Biochemist: The target is a bacterial polymerase nucleotidyl transferase domain-containing protein.

Target sequence: MNIKTVKEYEYYRKNWRDYSNRLKSEVLKVLPDAEVYVFGSVVRGNTHPTSDIDVLIVSREFKNIKKRIETHAQLRLLFLDIPFEFHLITPEKLPFYKKMAKGAIVRV

Starting minibinder: SLERLIDILLRAARALVLDEDDDDGDDDDAFRRLGRSPRARRELDEAQRAIARIVRREGISREELKRRVQARLQ

Modelled complex:
């Protein structure tokens, strides 16, 4: 594991709210109806050194599979250095993710 | 080349999205499905890291990278 990469990941994890807000701003430019949530270990506060920031992006537009593929790739390339793990879902799947998260989920 | 790495990243992202789309009707193994497609995930991560190294080494701005990515998506 690259030492610089580990320190960068730790910084991003500690500041996940700030980076998630930046993500939300970019998402809303192309998906005005979108909601952004962060869930998992960063919300609980029990992260490992290589933990990702699990991000849930909810939009009706994600019924269109091609739109989901394009959005996923675009976000990855816009946030190259930030360890996001993106989950792009339609609104009907949101209750499942909230149940799975067991309270460790925050709306951005 | 940077362009080839961007193409690899886009292909890997496509594979991940298509795999996730199969989960909409059955959630008994939801946690296992969050980690599905380890090959595509690895390819995406490797391409992303390689791109980041080039961007840092050559001093490519975020604005320039964004322009190159958008050109490939069109």
């Amino acid at each position: 594991m690259n030492i610089k990469t580990v320190k960068e990941y730790e910084y991003y994890r500690k500041n996940w709210r700030d980076y998630s807000n930046r993500l939300k701003s970019e998402v809303l430019k192309v998906l005005p109806d979108a909601e952004v949530y962060v869930f998992g270990s960063v919300v609980r506060g029990n992260t490992h050194p290589t933990s990702d920031i699990d991000v849930l992006i909810v939009s009706r537009e994600f019924k269109n599979i091609k739109k989901r593929i394009e959005t996923h790739a675009q976000l990855r390339l816009l946030f190259l250095d930030i360890p996001f793990e993106f989950h792009l879902i339609t609104p009907e799947k949101l209750p499942f993710y909230k149940k799975m998260a067991k309270g460790a989920i925050v709306r951005v | 080349s940077l362009e080839r790495l961007i193409d690899i990243l886009l292909r890997a992202a496509r594979a991940l999205v298509l795999d996730e789309d199969d989960d909409d009707g059955d959630d008994d193994d939801a946690f296992r499905r969050l980690g599905r497609s380890p090959r595509a995930r690895r390819e995406l991560d490797e391409a992303q890291r390689a791109i980041a190294r080039i961007v840092r080494r050559e001093g490519i701005s975020r604005e320039e990278l964004k322009r190159r990515v958008q050109a490939r998506l069109q």

Structural biologist: All structures and binding outcomes here are computed predictions, not experimental measurements.

Biochemist: What happens with binder Leu18 to Lys?

Structural biologist: The design ranks about level with the start, which remains the parent. Leu18, in helix 1, rests against the target's Ile65, while lysine only grazes it, suggesting that this contact matters little.

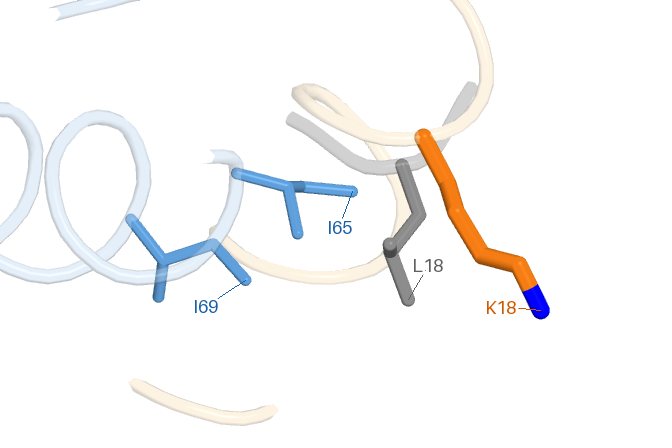
Leu18 to Lys is shown near target Ile65 and Ile69, with the old side chain gray, the new one orange and target residues blue. Only one of the repeated predictions is pictured each time, with dashes for its possible hydrogen bonds; a bond that most other predictions lack is treated as absent in the text.

Biochemist: And Asp21 to Tyr, in the same helix?

Structural biologist: The ranking hardly moves, so the parent stays. Tyrosine keeps the packing against target Ile65 and Arg68 but gives up the salt bridge to Arg68, apparently a tolerable exchange here.

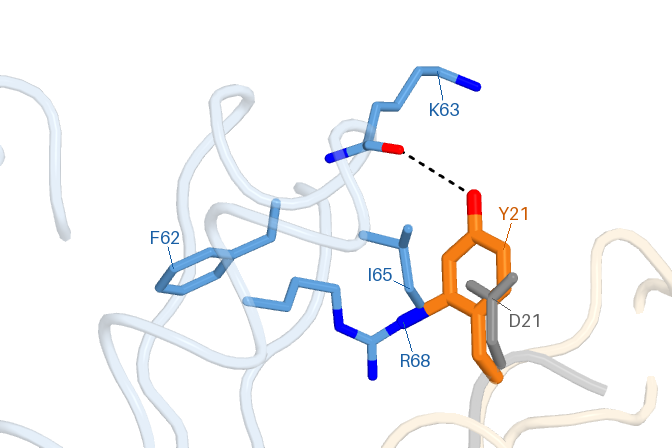
Asp21 to Tyr is shown with target Ile65 and Arg68.

Biochemist: What about Asp27 to Glu with Arg41 to Met?

Structural biologist: The pair performs much like the parent and is dropped. Loop position 27 loses a glancing contact with target Phe96. In helix 3, methionine removes both a salt bridge to target Glu85 and a like charge beside target Arg76, effects that may cancel.

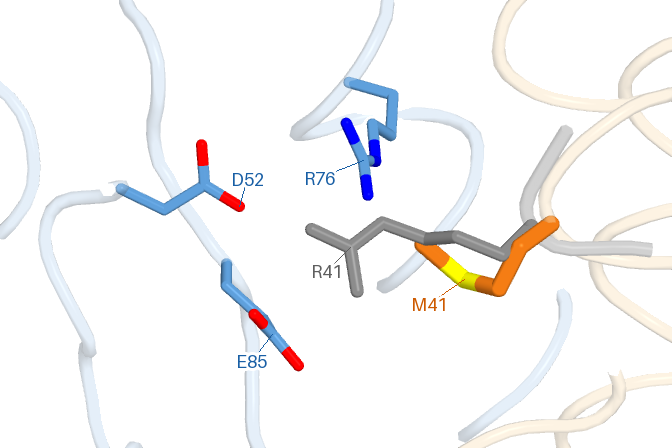
Arg41 to Met is shown with target Asp52, Arg76 and Glu85.

Biochemist: How about Glu20 to Asn with Phe31 to Trp?

Structural biologist: It is roughly a tie, and the parent stands. Asparagine loses the hydrogen bond to target His87, while tryptophan, in helix 2, reaches target Tyr97 as well as Met100. Extra aromatic packing might offset the polar loss.

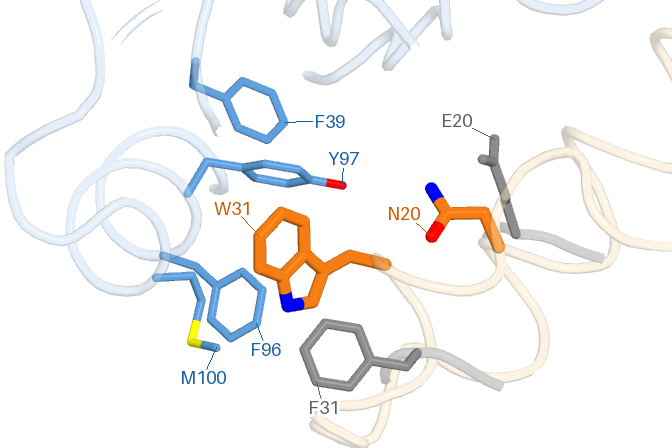
Phe31 to Trp and Glu20 to Asn are shown with target Phe39, Phe96, Tyr97 and Met100, the old binder overlaid on the new pose.

Biochemist: What comes of Val17 to Ile with Asp45 to Arg?

Structural biologist: This design ranks better and becomes the parent. Ile17 meets the same target residues as valine: Ile65, Arg68 and Ile69. In helix 3, Asp45 only brushes target Arg76, whereas Arg45 forms a salt bridge with target Asp52. Either added hydrophobic bulk or charge pairing could be responsible.

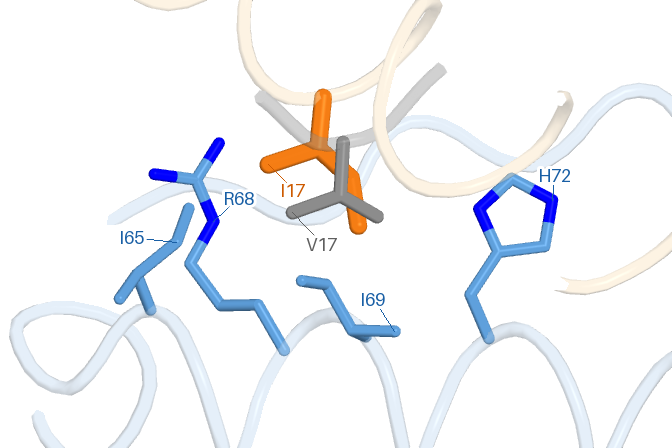
Val17 to Ile is shown with target Ile65, Arg68, Ile69 and His72.

Biochemist: And Leu34 to Arg?

Structural biologist: The modelled interface improves greatly, and the edit is kept. This binder loop residue trades contact with target Tyr97 for His87, and binder Leu73 gains target Ile69. Arginine's reach may suit the site, although it shows no salt bridge to explain so large a gain.

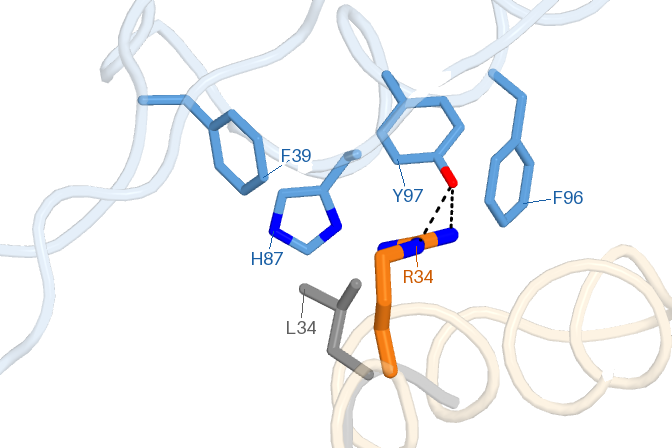
Leu34 to Arg is shown with target Phe39, His87, Phe96 and Tyr97.

Biochemist: What does Leu10 to Phe do?

Structural biologist: It underperforms the parent in silico. The ring, in helix 1, settles against target Ala73, which leucine only skims, but binder Glu20 and Leu44 lose their packing on target His87 and Arg76, respectively. The bulk may disturb how the helices sit.

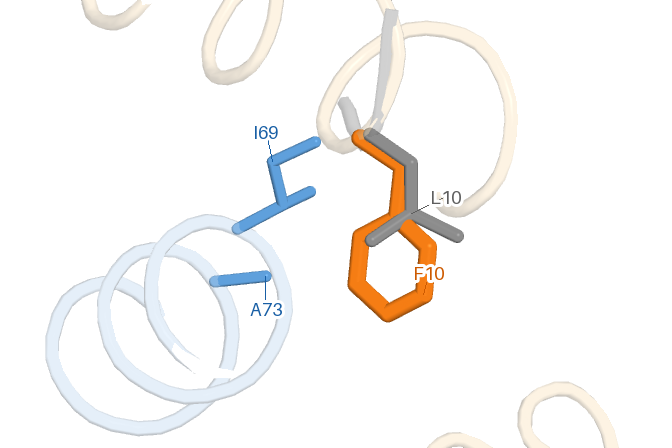
Leu10 to Phe is shown with target Ile69 and Ala73.

Biochemist: How does Asp21 to Glu fare?

Structural biologist: It ranks far worse. Both acids form a salt bridge with target Arg68, so the local contacts don't explain the drop. Size alone is an unlikely cause, since tyrosine is tolerated there in the starting design.

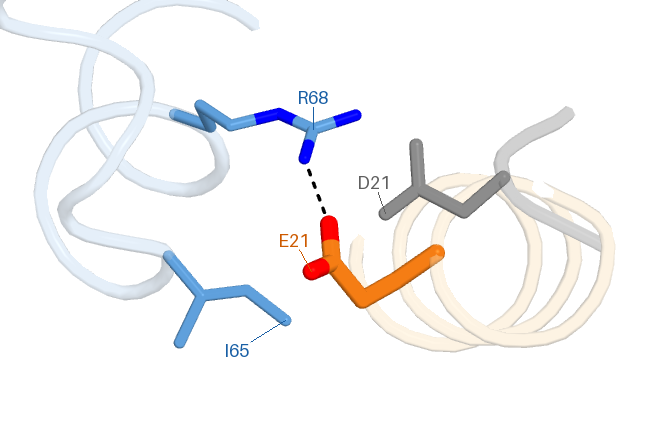
Asp21 to Glu is shown with target Ile65 and Arg68.

Biochemist: What about Arg34 to Val?

Structural biologist: That design is inferior by the score. Arginine lies against target His87, while valine finds no lasting partner, plausibly because it is too short.

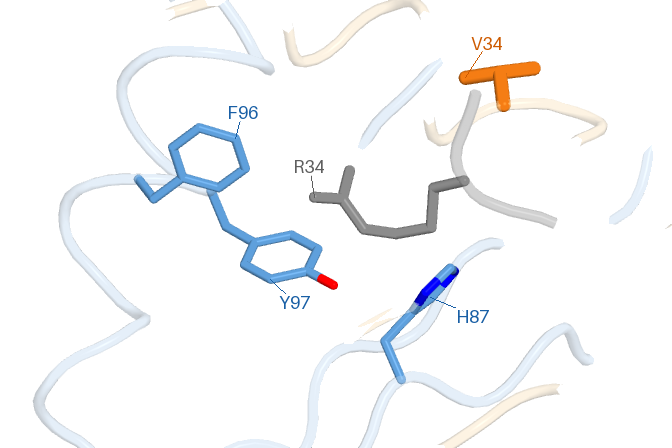
Arg34 to Val is shown with target His87, Phe96 and Tyr97.

Biochemist: And Gln48 to Arg, in helix 3?

Structural biologist: The modelled interface deteriorates. Arginine still touches target Leu80 and hydrogen-bonds to its backbone, but glutamine's hydrogen bond to target Arg76 gives way to neighbouring positive charges. Repulsion is a likely cost.

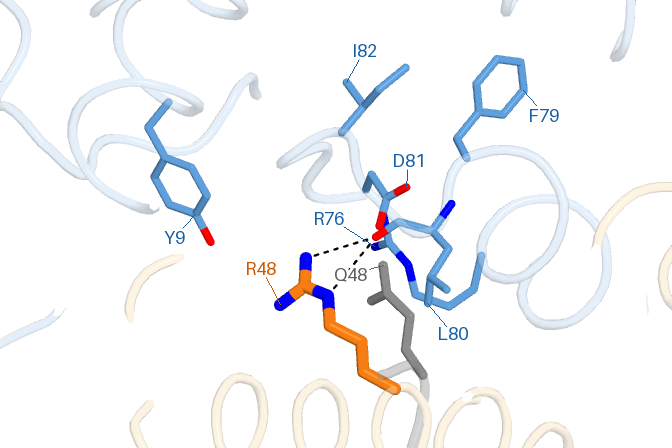
Gln48 to Arg is shown with target Arg76, Phe79 and Leu80.

Biochemist: What happens with Arg34 to Gln?

Structural biologist: It ranks worse than the parent. Packing against target His87 is replaced by faint contact with target Phe39 and Asp54. Polarity alone seems a poor substitute for arginine's length or charge.

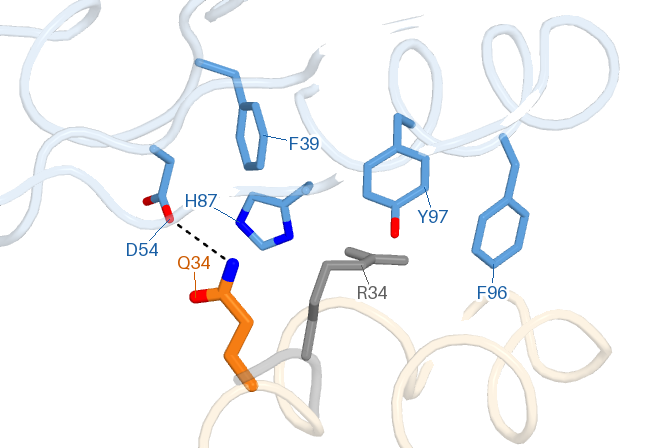
Arg34 to Gln is shown with target Phe39, Asp54 and His87.

Biochemist: How about Leu9 to Asn with Arg34 to Tyr?

Structural biologist: The pair is far inferior by the score. Tyrosine preserves contact with target His87, but in helix 1 asparagine loses leucine's packing against target Ala73 and Leu77. A polar group probably suits that hydrophobic patch poorly, though either edit could contribute.

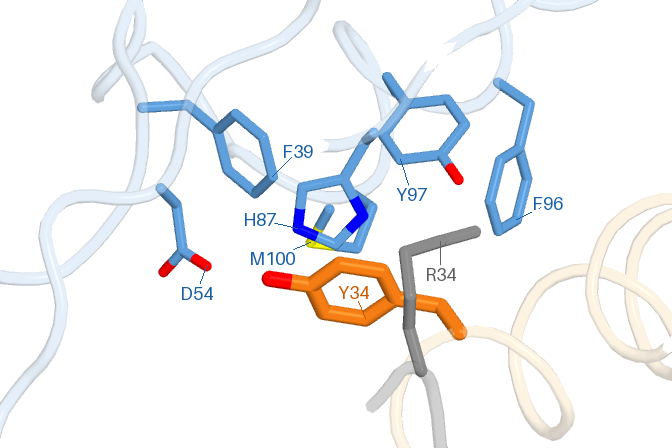
Arg34 to Tyr is shown with target His87, Phe96 and Tyr97.

Biochemist: And Ile17 to Val with Arg45 to Asn?

Structural biologist: This design underperforms in silico, so the parent is unchanged. Valine adds contact with target Ile65 and His72, and neither residue at 45 has a steady partner in this comparison. However, the binder shifts, losing its Arg41 salt bridge to target Glu85 and its Gln48 hydrogen bond to target Arg76. Those losses may matter, but cannot be assigned to one edit.

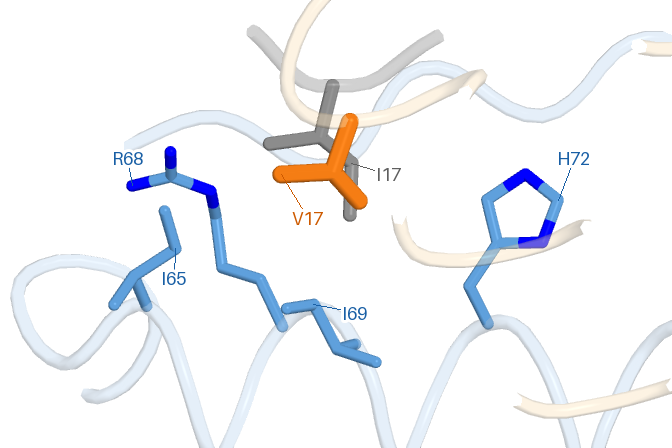
Ile17 to Val is shown with target Ile65, Arg68, Ile69 and His72.

Biochemist: What does Asp24 to Glu do?

Structural biologist: It outperforms the parent in silico and is carried forward. Neither acid in this loop holds a contact with the target, so the effect is probably indirect. Nearby, binder Asp26 and Phe31 gain packing against target Phe96, and binder Asp28 gains a salt bridge to target Lys102.

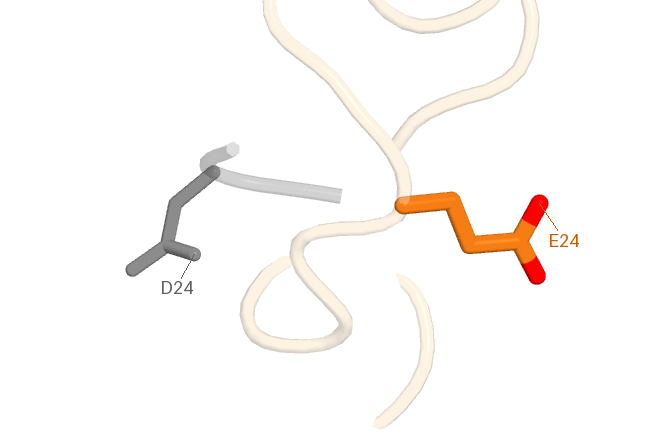
Asp24 to Glu is shown with the old binder overlaid on the new pose and no target residue near enough to draw.

Biochemist: How does Arg34 to Ser fare?

Structural biologist: The modelled interface deteriorates sharply. In this parent arginine leans on target Phe96, whereas serine has no stable partner, and binder Asp26 also loses Phe96. A short side chain may leave the loop poorly supported.

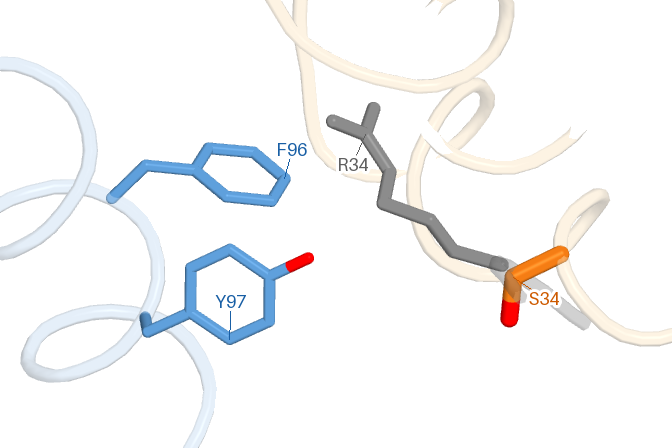
Arg34 to Ser is shown with target Phe96 and Tyr97.

Biochemist: What about Glu20 to Gln with Phe31 to Pro?

Structural biologist: The design ranks far worse, and the binder changes position. Glutamate's hydrogen bonds to target His87 and Tyr97 give way to a bond with the backbone of target Phe86. Phenylalanine nestles among target Phe39, Phe96, Tyr97 and Met100, while proline retains only Met100 and may distort helix 2. The two effects cannot be separated.

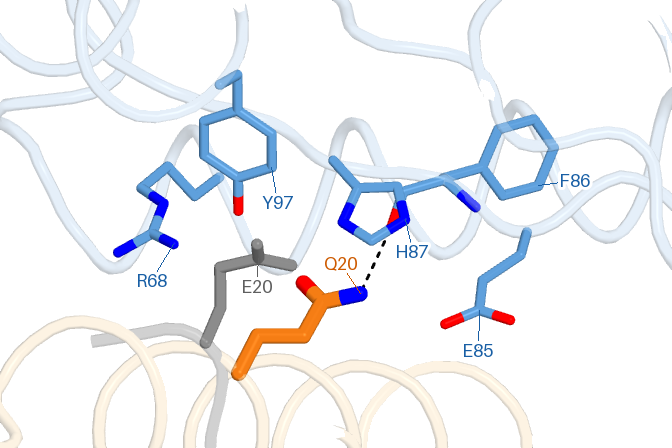
Glu20 to Gln is shown with target Phe86, His87 and Tyr97.

Biochemist: Which design is best overall?

Structural biologist: The one carrying Val17 to Ile, Asp24 to Glu, Leu34 to Arg and Asp45 to Arg. It ranks far better than the start, and its interface is predicted with confidence.

Its sequence: SLERLIDILLRAARALILDEDDDEGDDDDAFRRRGRSPRARRELREAQRAIARIVRREGISREELKRRVQARLQ

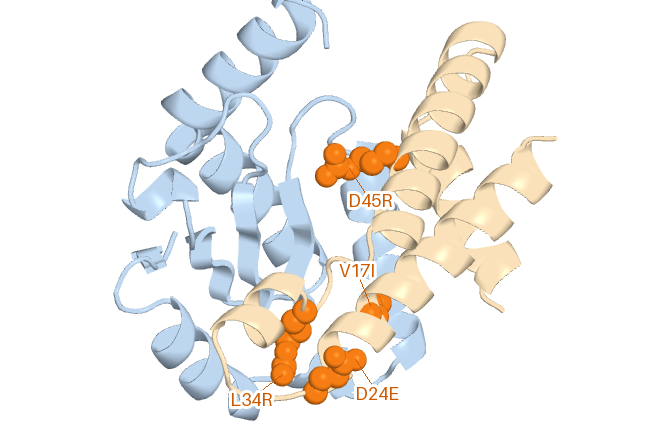
The whole final complex is shown with the target pale blue, the binder pale orange and side chains that differ from the start as orange spheres.

Biochemist: So what does this target want from a binder?

Structural biologist: The predictions favor hydrophobic side chains along the target helix bearing Ile69, Ala73 and Leu77, supplied here by binder residues including Leu9, Leu10, Ile17, Ile51, Leu65 and Leu73. At the target's aromatic patch around Phe96 and Tyr97, the best design places a ring at binder position 31 and a hydrogen-bonding glutamate at 20, though both are edited only in pairs.

The clearest preference is arginine at binder position 34, which outranks leucine, valine, glutamine and serine in single edits. Neutral glutamine at 48 suits target Arg76, and glutamate at 24 is favored without direct contact. Salt bridges complete the modelled interface: binder Asp21 with target Arg68, binder Asp28 with target Lys102, and binder Arg41 and Arg45 with target Asp52 and Glu85. Not all need be essential, since early designs lose those at 21 or 41 with little change.

The predictions argue against shortening binder residue 34, and against phenylalanine at 10, glutamate at 21 and arginine at 48. Asparagine at 9 and proline at 31 also look unfavorable, on the weaker evidence of paired edits.